Substitutions in a minibinder against a CheW-like protein

Target, a CheW-like domain-containing protein from Pseudomonadota: MSKRFNLREFQQSVLDRMQAQAAGGGSRVSTLGVQVGDESWLVDMADINEVMSPPPLTRVPLTKPWYCGVANVRGNLYSIVDISLYNGGAEIPHEGQSRVLLLGQKFAFNAGLLVSRVLGLRNATEWERTEQDGKVLLRDGSGQVWHKLEIAQLLQQPEFLQIGA

Starting minibinder, 65 residues: PDEEIERLAEKFKPILKEPAPNKEELKEMITEFTNYMVSSGKLSEEEIKIFLGFVRAAEEYAKEL

Predicted structure:
Amino acid sequence: MSKRFNLREFQQSVLDRMQAQAAGGGSRVSTLGVQVGDESWLVDMADINEVMSPPPLTRVPLTKPWYCGVANVRGNLYSIVDISLYNGGAEIPHEGQSRVLLLGQKFAFNAGLLVSRVLGLRNATEWERTEQDGKVLLRDGSGQVWHKLEIAQLLQQPEFLQIGA
Amino acid sequence: PDEEIERLAEKFKPILKEPAPNKEELKEMITEFTNYMVSSGKLSEEEIKIFLGFVRAAEEYAKEL
Repeated sequence: MSKRFNLREFQQSVLDRMQAQAAGGGSRVSTLGVQVGDESWLVDMADINEVMSPPPLTRVPLTKPWYCGVANVRGNLYSIVDISLYNGGAEIPHEGQSRVLLLGQKFAFNAGLLVSRVLGLRNATEWERTEQDGKVLLRDGSGQVWHKLEIAQLLQQPEFLQIGA
Repeated sequence: PDEEIERLAEKFKPILKEPAPNKEELKEMITEFTNYMVSSGKLSEEEIKIFLGFVRAAEEYAKEL
């Protein structure tokens, strides 16, 4: 930030503006749709680093049922959490269509969320939004109800870090 | 790789018993170490193996409680 023009920052800001402009007519896909048990959920793409098949897990003793274990993903150790069990639902199989959402590095906590399957990108900017007890529900054009998964809120829940049983 | 983790687990077993934790203390040790490791960013292969050795030793000790 000296007296010198930072070319890289300028080029990046131009690219950001071009990408926003290419999104066009005020419509932009920013969320990933996932299935958690029999519920449909939305997760901001900005909060996800990667989507992968469930990796090999090492179980950790004396942990909650929703704590699946740890995984080494290319030299980073991740806590893998069954998000259905965490929310009081049924266990998600670790085979088939299930996937793990690796959280973005901005959270400084390596976690992966096991979901029942990935439904694809959704543009929810025009969906009807309601809030109930601090939780966000969205209704798409077909009348399907979606739950918003707020990663920052999840990580701030004391229960999420209390893996011991 | 499993062989090295087992060797590290053997190193942890006597350390875990000086003094031997009760079940609640062991649960807290596991929780704190696990959360520390996943919040530490990129780890070396050795650091990961040390943690996995701890997990293996803790698993065996937990069977005694």

The site on the target includes a loop running from T58 to T63, a strand region around V70, G75 and L77, the loop residues F109 and N110, and the tail from L161 to A165. The binder meets it with helix 2, helix 3 and the loop between them. Nothing here was made or tested in a laboratory; all structures and binding effects are predictions. Each mutant is compared with the parent sequence, meaning the best design so far, and substitutions always refer to the binder.

When V38->T is modeled, the complex is destabilized. V38, in helix 2, lies against target L77, Y78, S79, F109 and N110. Threonine has a similar shape but trades a methyl for a hydroxyl. It keeps the backbone hydrogen bond with N110 yet packs only on L77 and Y78, so reduced nonpolar contact may be the cost in this parent.

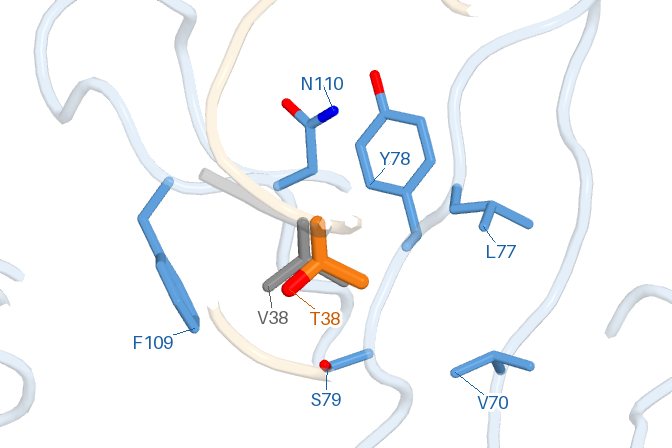
V38->T beside target L77, Y78, S79, F109 and N110, with the old side chain gray, the new one orange and target residues blue. Here and below, any dashes link polar atoms that lie close in one sampled model; the text follows the consensus of the predictions, so the two can differ.

Think of F51->N as a large downgrade to predicted binding. The F51 ring in helix 3 covers target V70 and L77, whereas the mutant cannot be placed reliably on the target. A small polar amide is probably a poor cover for these hydrophobic side chains.

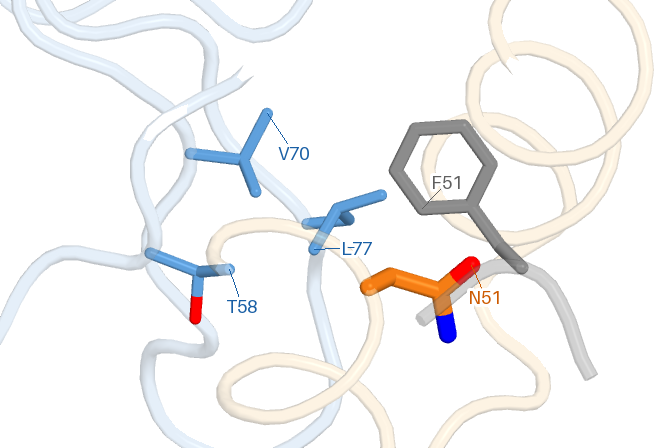
F51->N laid onto the parent's pose, near target T58, V70 and L77.

For L26->N, the computed verdict is a severely impaired binder. L26 in helix 2 touches target L62, and with asparagine no dependable binding pose emerges. Losing a leucine-to-leucine contact could explain this, as could weakening the binder's own core.

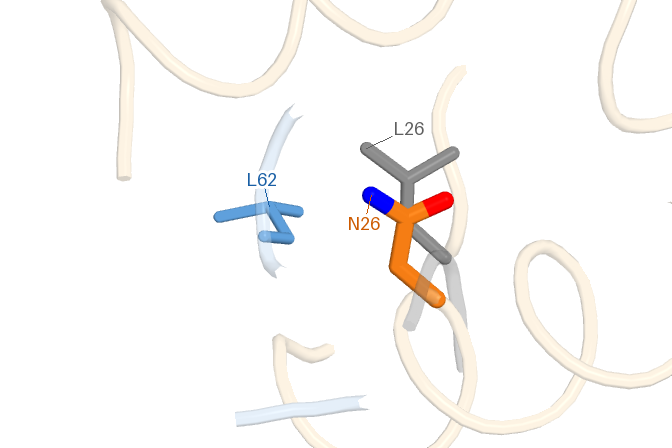
L26->N near target L62.

Against the parent sequence, L43->F is predicted to be far weaker. L43, in the connecting loop, makes a backbone hydrogen bond with target G75. Phenylalanine could make the same bond, yet the mutant's placement is uncertain, which suggests that the ring does not fit the loop.

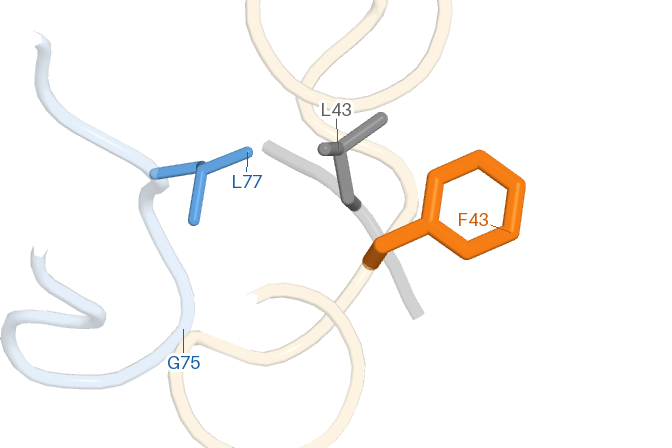
L43->F laid onto the parent's pose, near target G75 and L77.

Modeling S39->P + L52->F destabilizes the complex. In helix 3, F52 extends the leucine's contact with target T58 to V70 and L77. At the end of helix 2, P39 presses on target F109, which serine only grazed, and bonds through its backbone with N110. However, binder V38 loses both its F109 contact and its backbone bond with N110. Proline may distort the helix end, though neither substitution is isolated.

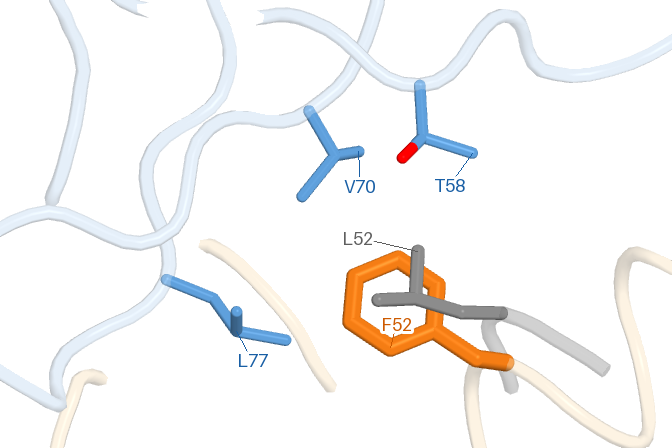
L52->F near target T58, V70 and L77.

K27->F counts as a major downgrade in predicted binding. K27 in helix 2 rests on target L62 and A165, and phenylalanine adds G164. But the binder shifts, and its I30, T31 and I48 lose their packing on target P61, I163 and G75, respectively. The rigid ring seems to gain its contact by unseating the rest of the interface.

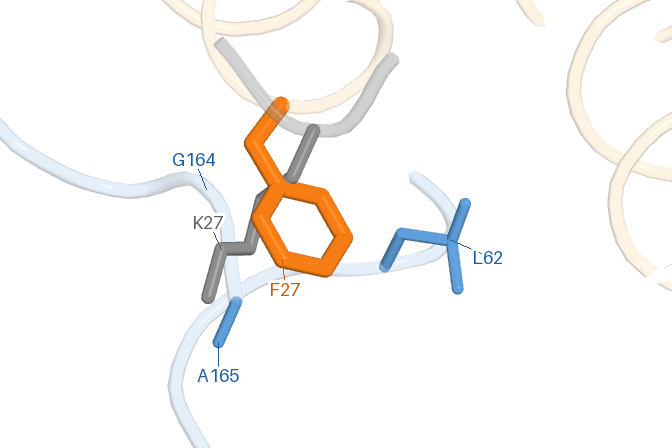
K27->F near target L62, G164 and A165, with the old binder laid onto the new pose.

The prediction for S40->K is an improved binder. S40, at the end of helix 2, has no consistent target contact, while K40 hydrogen-bonds through its backbone to target N110. Nearby, binder M37 and L43 now pack on target L77, and the K42 backbone bonds to N76. The gain plausibly comes from better seating of the helix end and loop. K40 is carried forward.

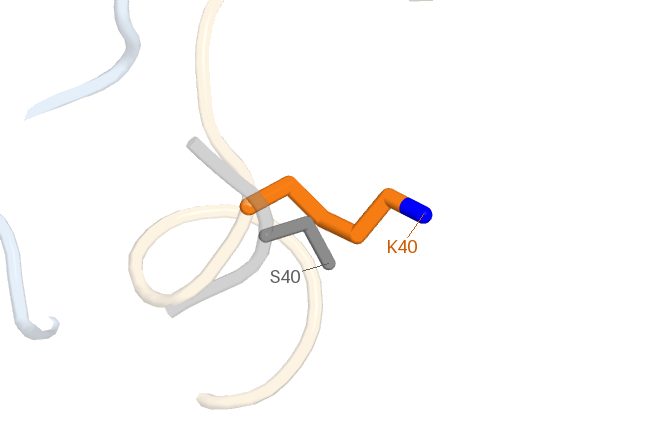
S40->K, with no target residue close enough to be drawn.

Compared with this new parent, S39->N + K42->H is weaker in the model. N39 leans more firmly on target F109 than serine does. In the loop, H42 keeps the contacts with target G75 and N76 but lacks the lysine's hydrogen bond to the R74 backbone. Binder T31 and V38 also lose bonds to the backbones of target G164 and N110. This mutant alone cannot show which substitution is responsible.

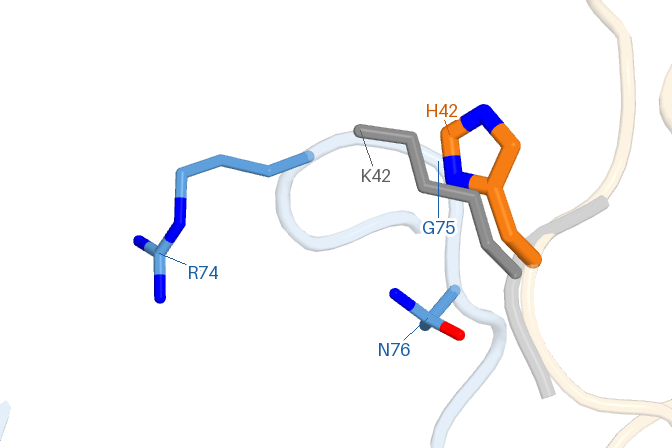
K42->H near target R74, G75 and N76.

When V38->T is modeled again, now alongside K40, the complex is essentially unaffected. This time threonine retains the valine's packing on target S79 and F109, and it adds a hydrogen bond to S79. A satisfied hydroxyl may offset the lost methyl, a reminder that a substitution's effect depends on its parent. V38 stays.

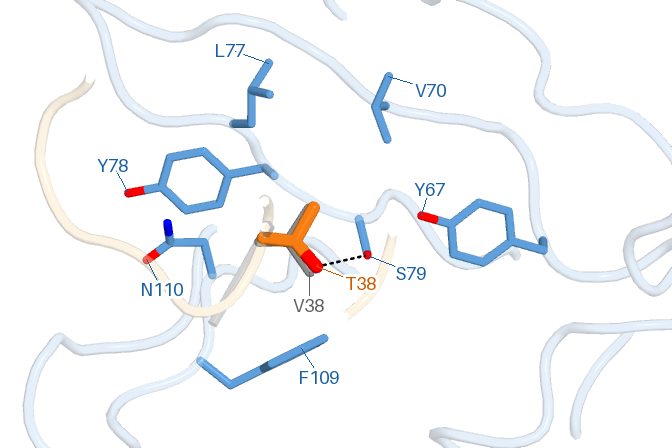
V38->T near target L77, S79, F109 and N110, with the old binder laid onto the new pose.

Think of S39->T as neutral for predicted binding. Serine only brushes target A108 and F109, while threonine, larger by a methyl, packs on F5 and F109. Extra contact at this edge apparently earns little, and S39 is retained.

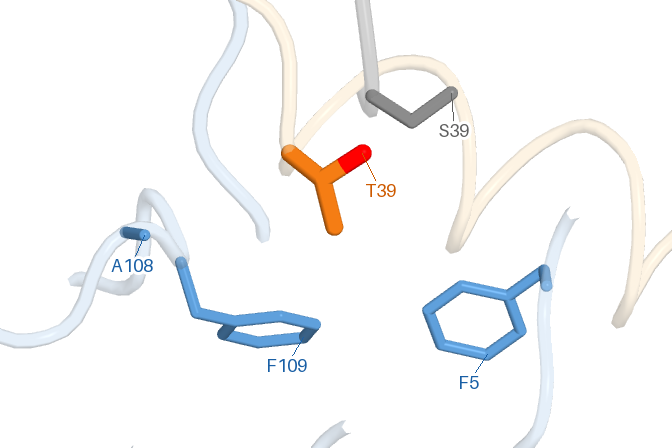
S39->T near target F5, A108 and F109.

For I30->W + V38->L, the computed verdict is a greatly impaired binder. In helix 2, tryptophan gives up the isoleucine's hold on target P61 and L62 and meets V60 instead. L38 keeps most of the valine's contacts, but binder M37 leaves target L77 and K40 loses its bond to N110. Both side chains grow, so crowding is plausible, though either could be the cause.

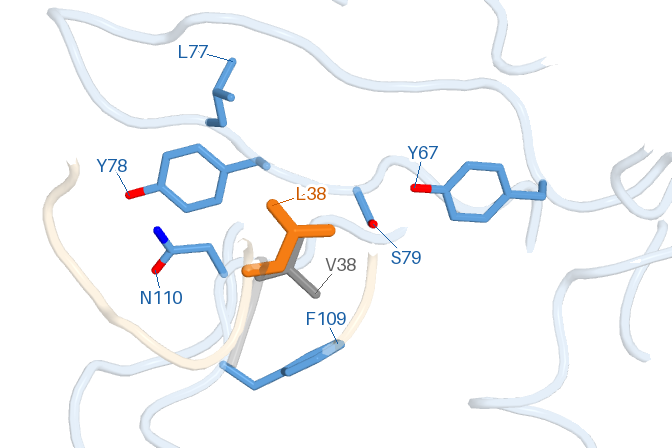
V38->L near target L77, Y78, S79, F109 and N110, with the old binder laid onto the new pose.

K42->H by itself is predicted to be equivalent to the parent sequence. The bond to the target R74 backbone disappears again, while the G75 and N76 contacts remain. That bond therefore looks dispensable, and the earlier double mutant probably suffered from N39 or from the pairing. K42 stays.

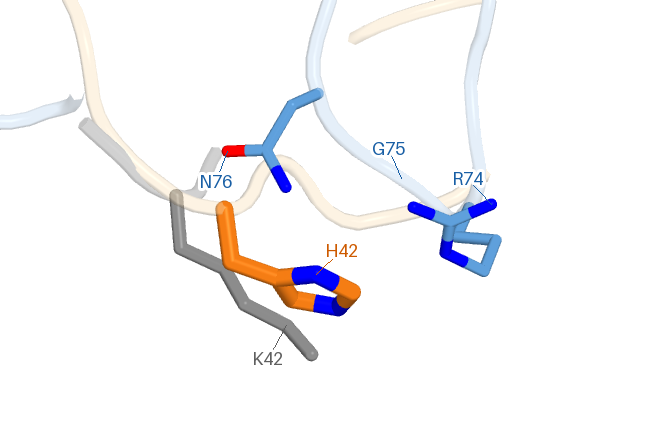
K42->H near target R74, G75 and N76, with the old binder laid onto the new pose.

With V55->F, the modeled complex is destabilized. V55 in helix 3 just skims target T58 through P61. Phenylalanine reaches V60 and V70, but binder K40 loses its backbone bond to target N110. The larger side chain may nudge the binder away from its hold on the other side of the site.

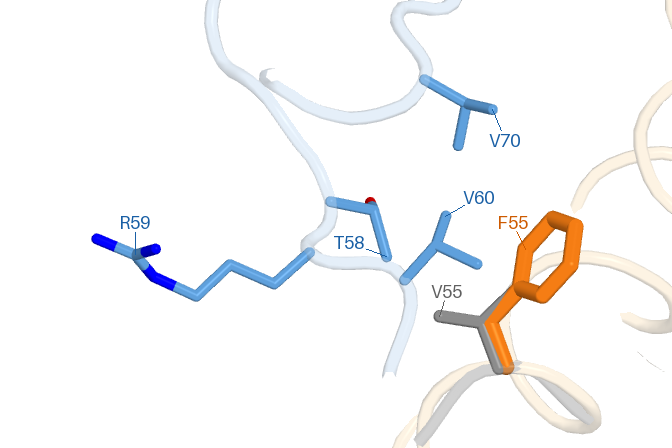
V55->F near target T58, R59, V60 and V70, with the old binder laid onto the new pose.

P14->K + F51->Y is an upgrade to predicted binding. Position 14, in helix 1, has no lasting target contact with either residue, and Y51 covers target V70 and L77 just as phenylalanine does. The contacts do not explain the gain. Removing a proline may steady the helix, and tyrosine preserves the aromatic ring, but neither can be credited alone. Both are carried forward.

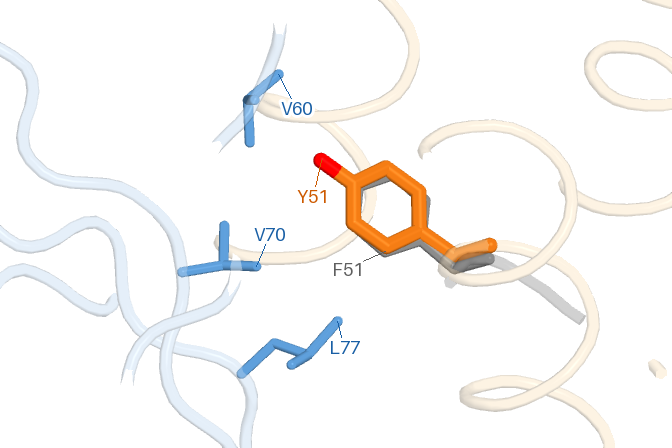
F51->Y near target V60, V70 and L77.

The prediction for L26->M is an improved binder. Methionine packs on target L62, as leucine does, so no new partner accounts for the result. Its flexible side chain may fit better while keeping the nonpolar character that asparagine lacked. M26 joins the parent sequence.

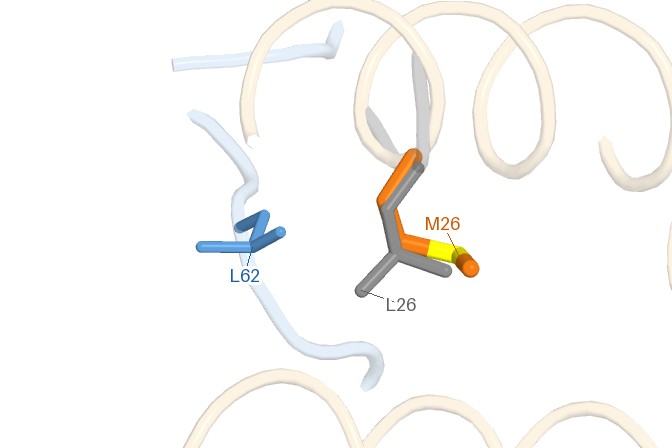
L26->M near target L62.

Relative to that parent, Y51->F + V55->K is predicted to be weaker. F51 keeps target V70 but lets go of L77, and K55 packs on T58 and P61, where valine made only light contact. Helix 2 gains some contacts, but binder K27, I30 and N35 lose target L62, P61 and F109, respectively. A long, charged side chain may sit badly at 55, although the reversion at 51 could also contribute.

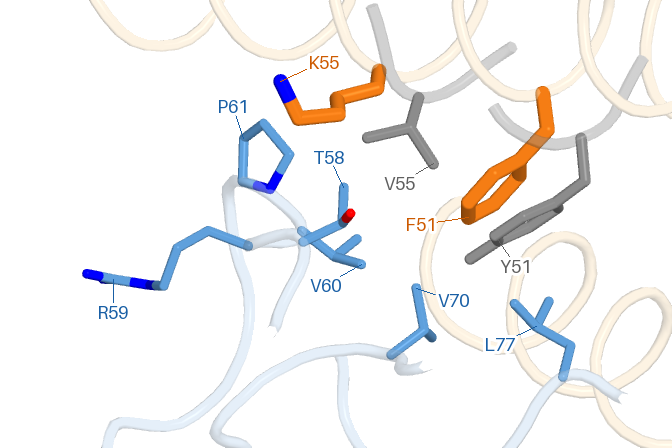
Y51->F + V55->K near target T58, V60, P61, V70 and L77.

When T34->S is modeled, the complex is about as stable as before. T34 in helix 2 packs on target I163, while the smaller serine only grazes V60, Y67 and I163. Binder Y36 and V55 pick up target F5 and V60, perhaps compensating for this and for a lost bond from the V38 backbone to N110. T34 is retained.

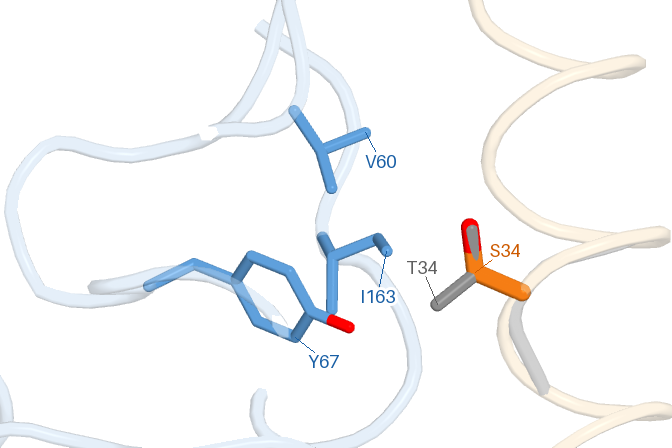
T34->S near target V60, Y67 and I163, with the old binder laid onto the new pose.

Think of V38->S + S39->M as neutral for predicted binding. S38 exchanges most of the valine's packing for hydrogen bonds to target S79 and to the backbones of L77, S79 and N110. M39 settles on F109, which serine hardly reached. Polar bonds may be standing in for nonpolar contact, possibly with help from methionine. Neither substitution is kept.

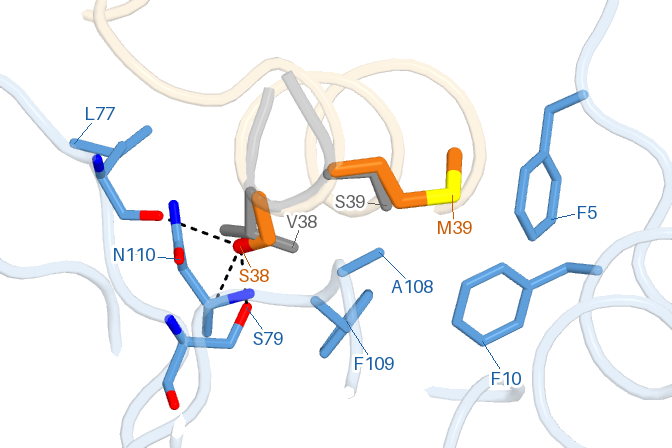
V38->S + S39->M near target L77, S79, F109 and N110, with the old binder laid onto the new pose.

For T31->V + V38->T, the computed verdict is an equivalent binder. In helix 2, V31 still packs on target I163 but has no hydroxyl to bond with the G164 backbone. T38 again bonds to target S79 while keeping most of the valine's packing. The G164 bond appears expendable, at least in this combination, and the parent stands.

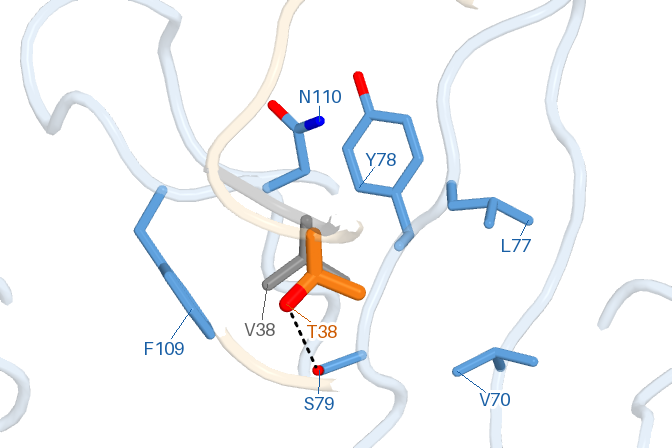
V38->T near target L77, Y78, S79, F109 and N110.

The best design carries P14->K + L26->M + S40->K + F51->Y. It is predicted to bind far better than the starting sequence, with a confidently modeled interface.

Final minibinder: PDEEIERLAEKFKKILKEPAPNKEEMKEMITEFTNYMVSKGKLSEEEIKIYLGFVRAAEEYAKEL

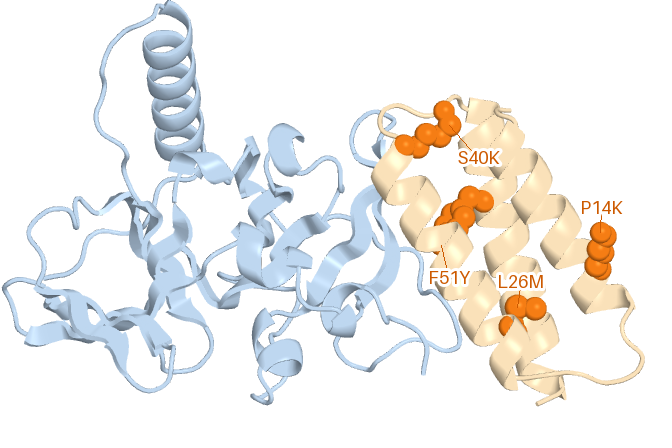
The final complex, with the target pale blue, the binder pale orange and side chains that differ from the start as orange spheres.

For this target, the predictions favor nonpolar cover on two patches. Around target P61 and L62, they favor methionine at binder position 26, with I30 and K27 alongside. Over target V70 and L77, they favor an aromatic ring at 51, with tyrosine in the best design, which also has lysine in place of proline at 14. Binder T31, T34 and N35 hold the target's tail, with some tolerance at 31 and 34.

They also favor a well-seated helix end and loop against target G75, N76, L77 and N110, with lysine at 40 and leucine at 43. Position 38 suits a small side chain, either valine or, once K40 is present, one whose hydroxyl bonds to target S79. Positions 39 and 42 accept some variation without gain.

The predictions argue against asparagine at 26 or 51 and against phenylalanine at 27, 43 or 55. Proline or asparagine at 39, tryptophan at 30, leucine at 38, phenylalanine at 52 and lysine at 55 are suspect, though each appears only in a double mutant. Added bulk here often gains a local contact while costing others elsewhere.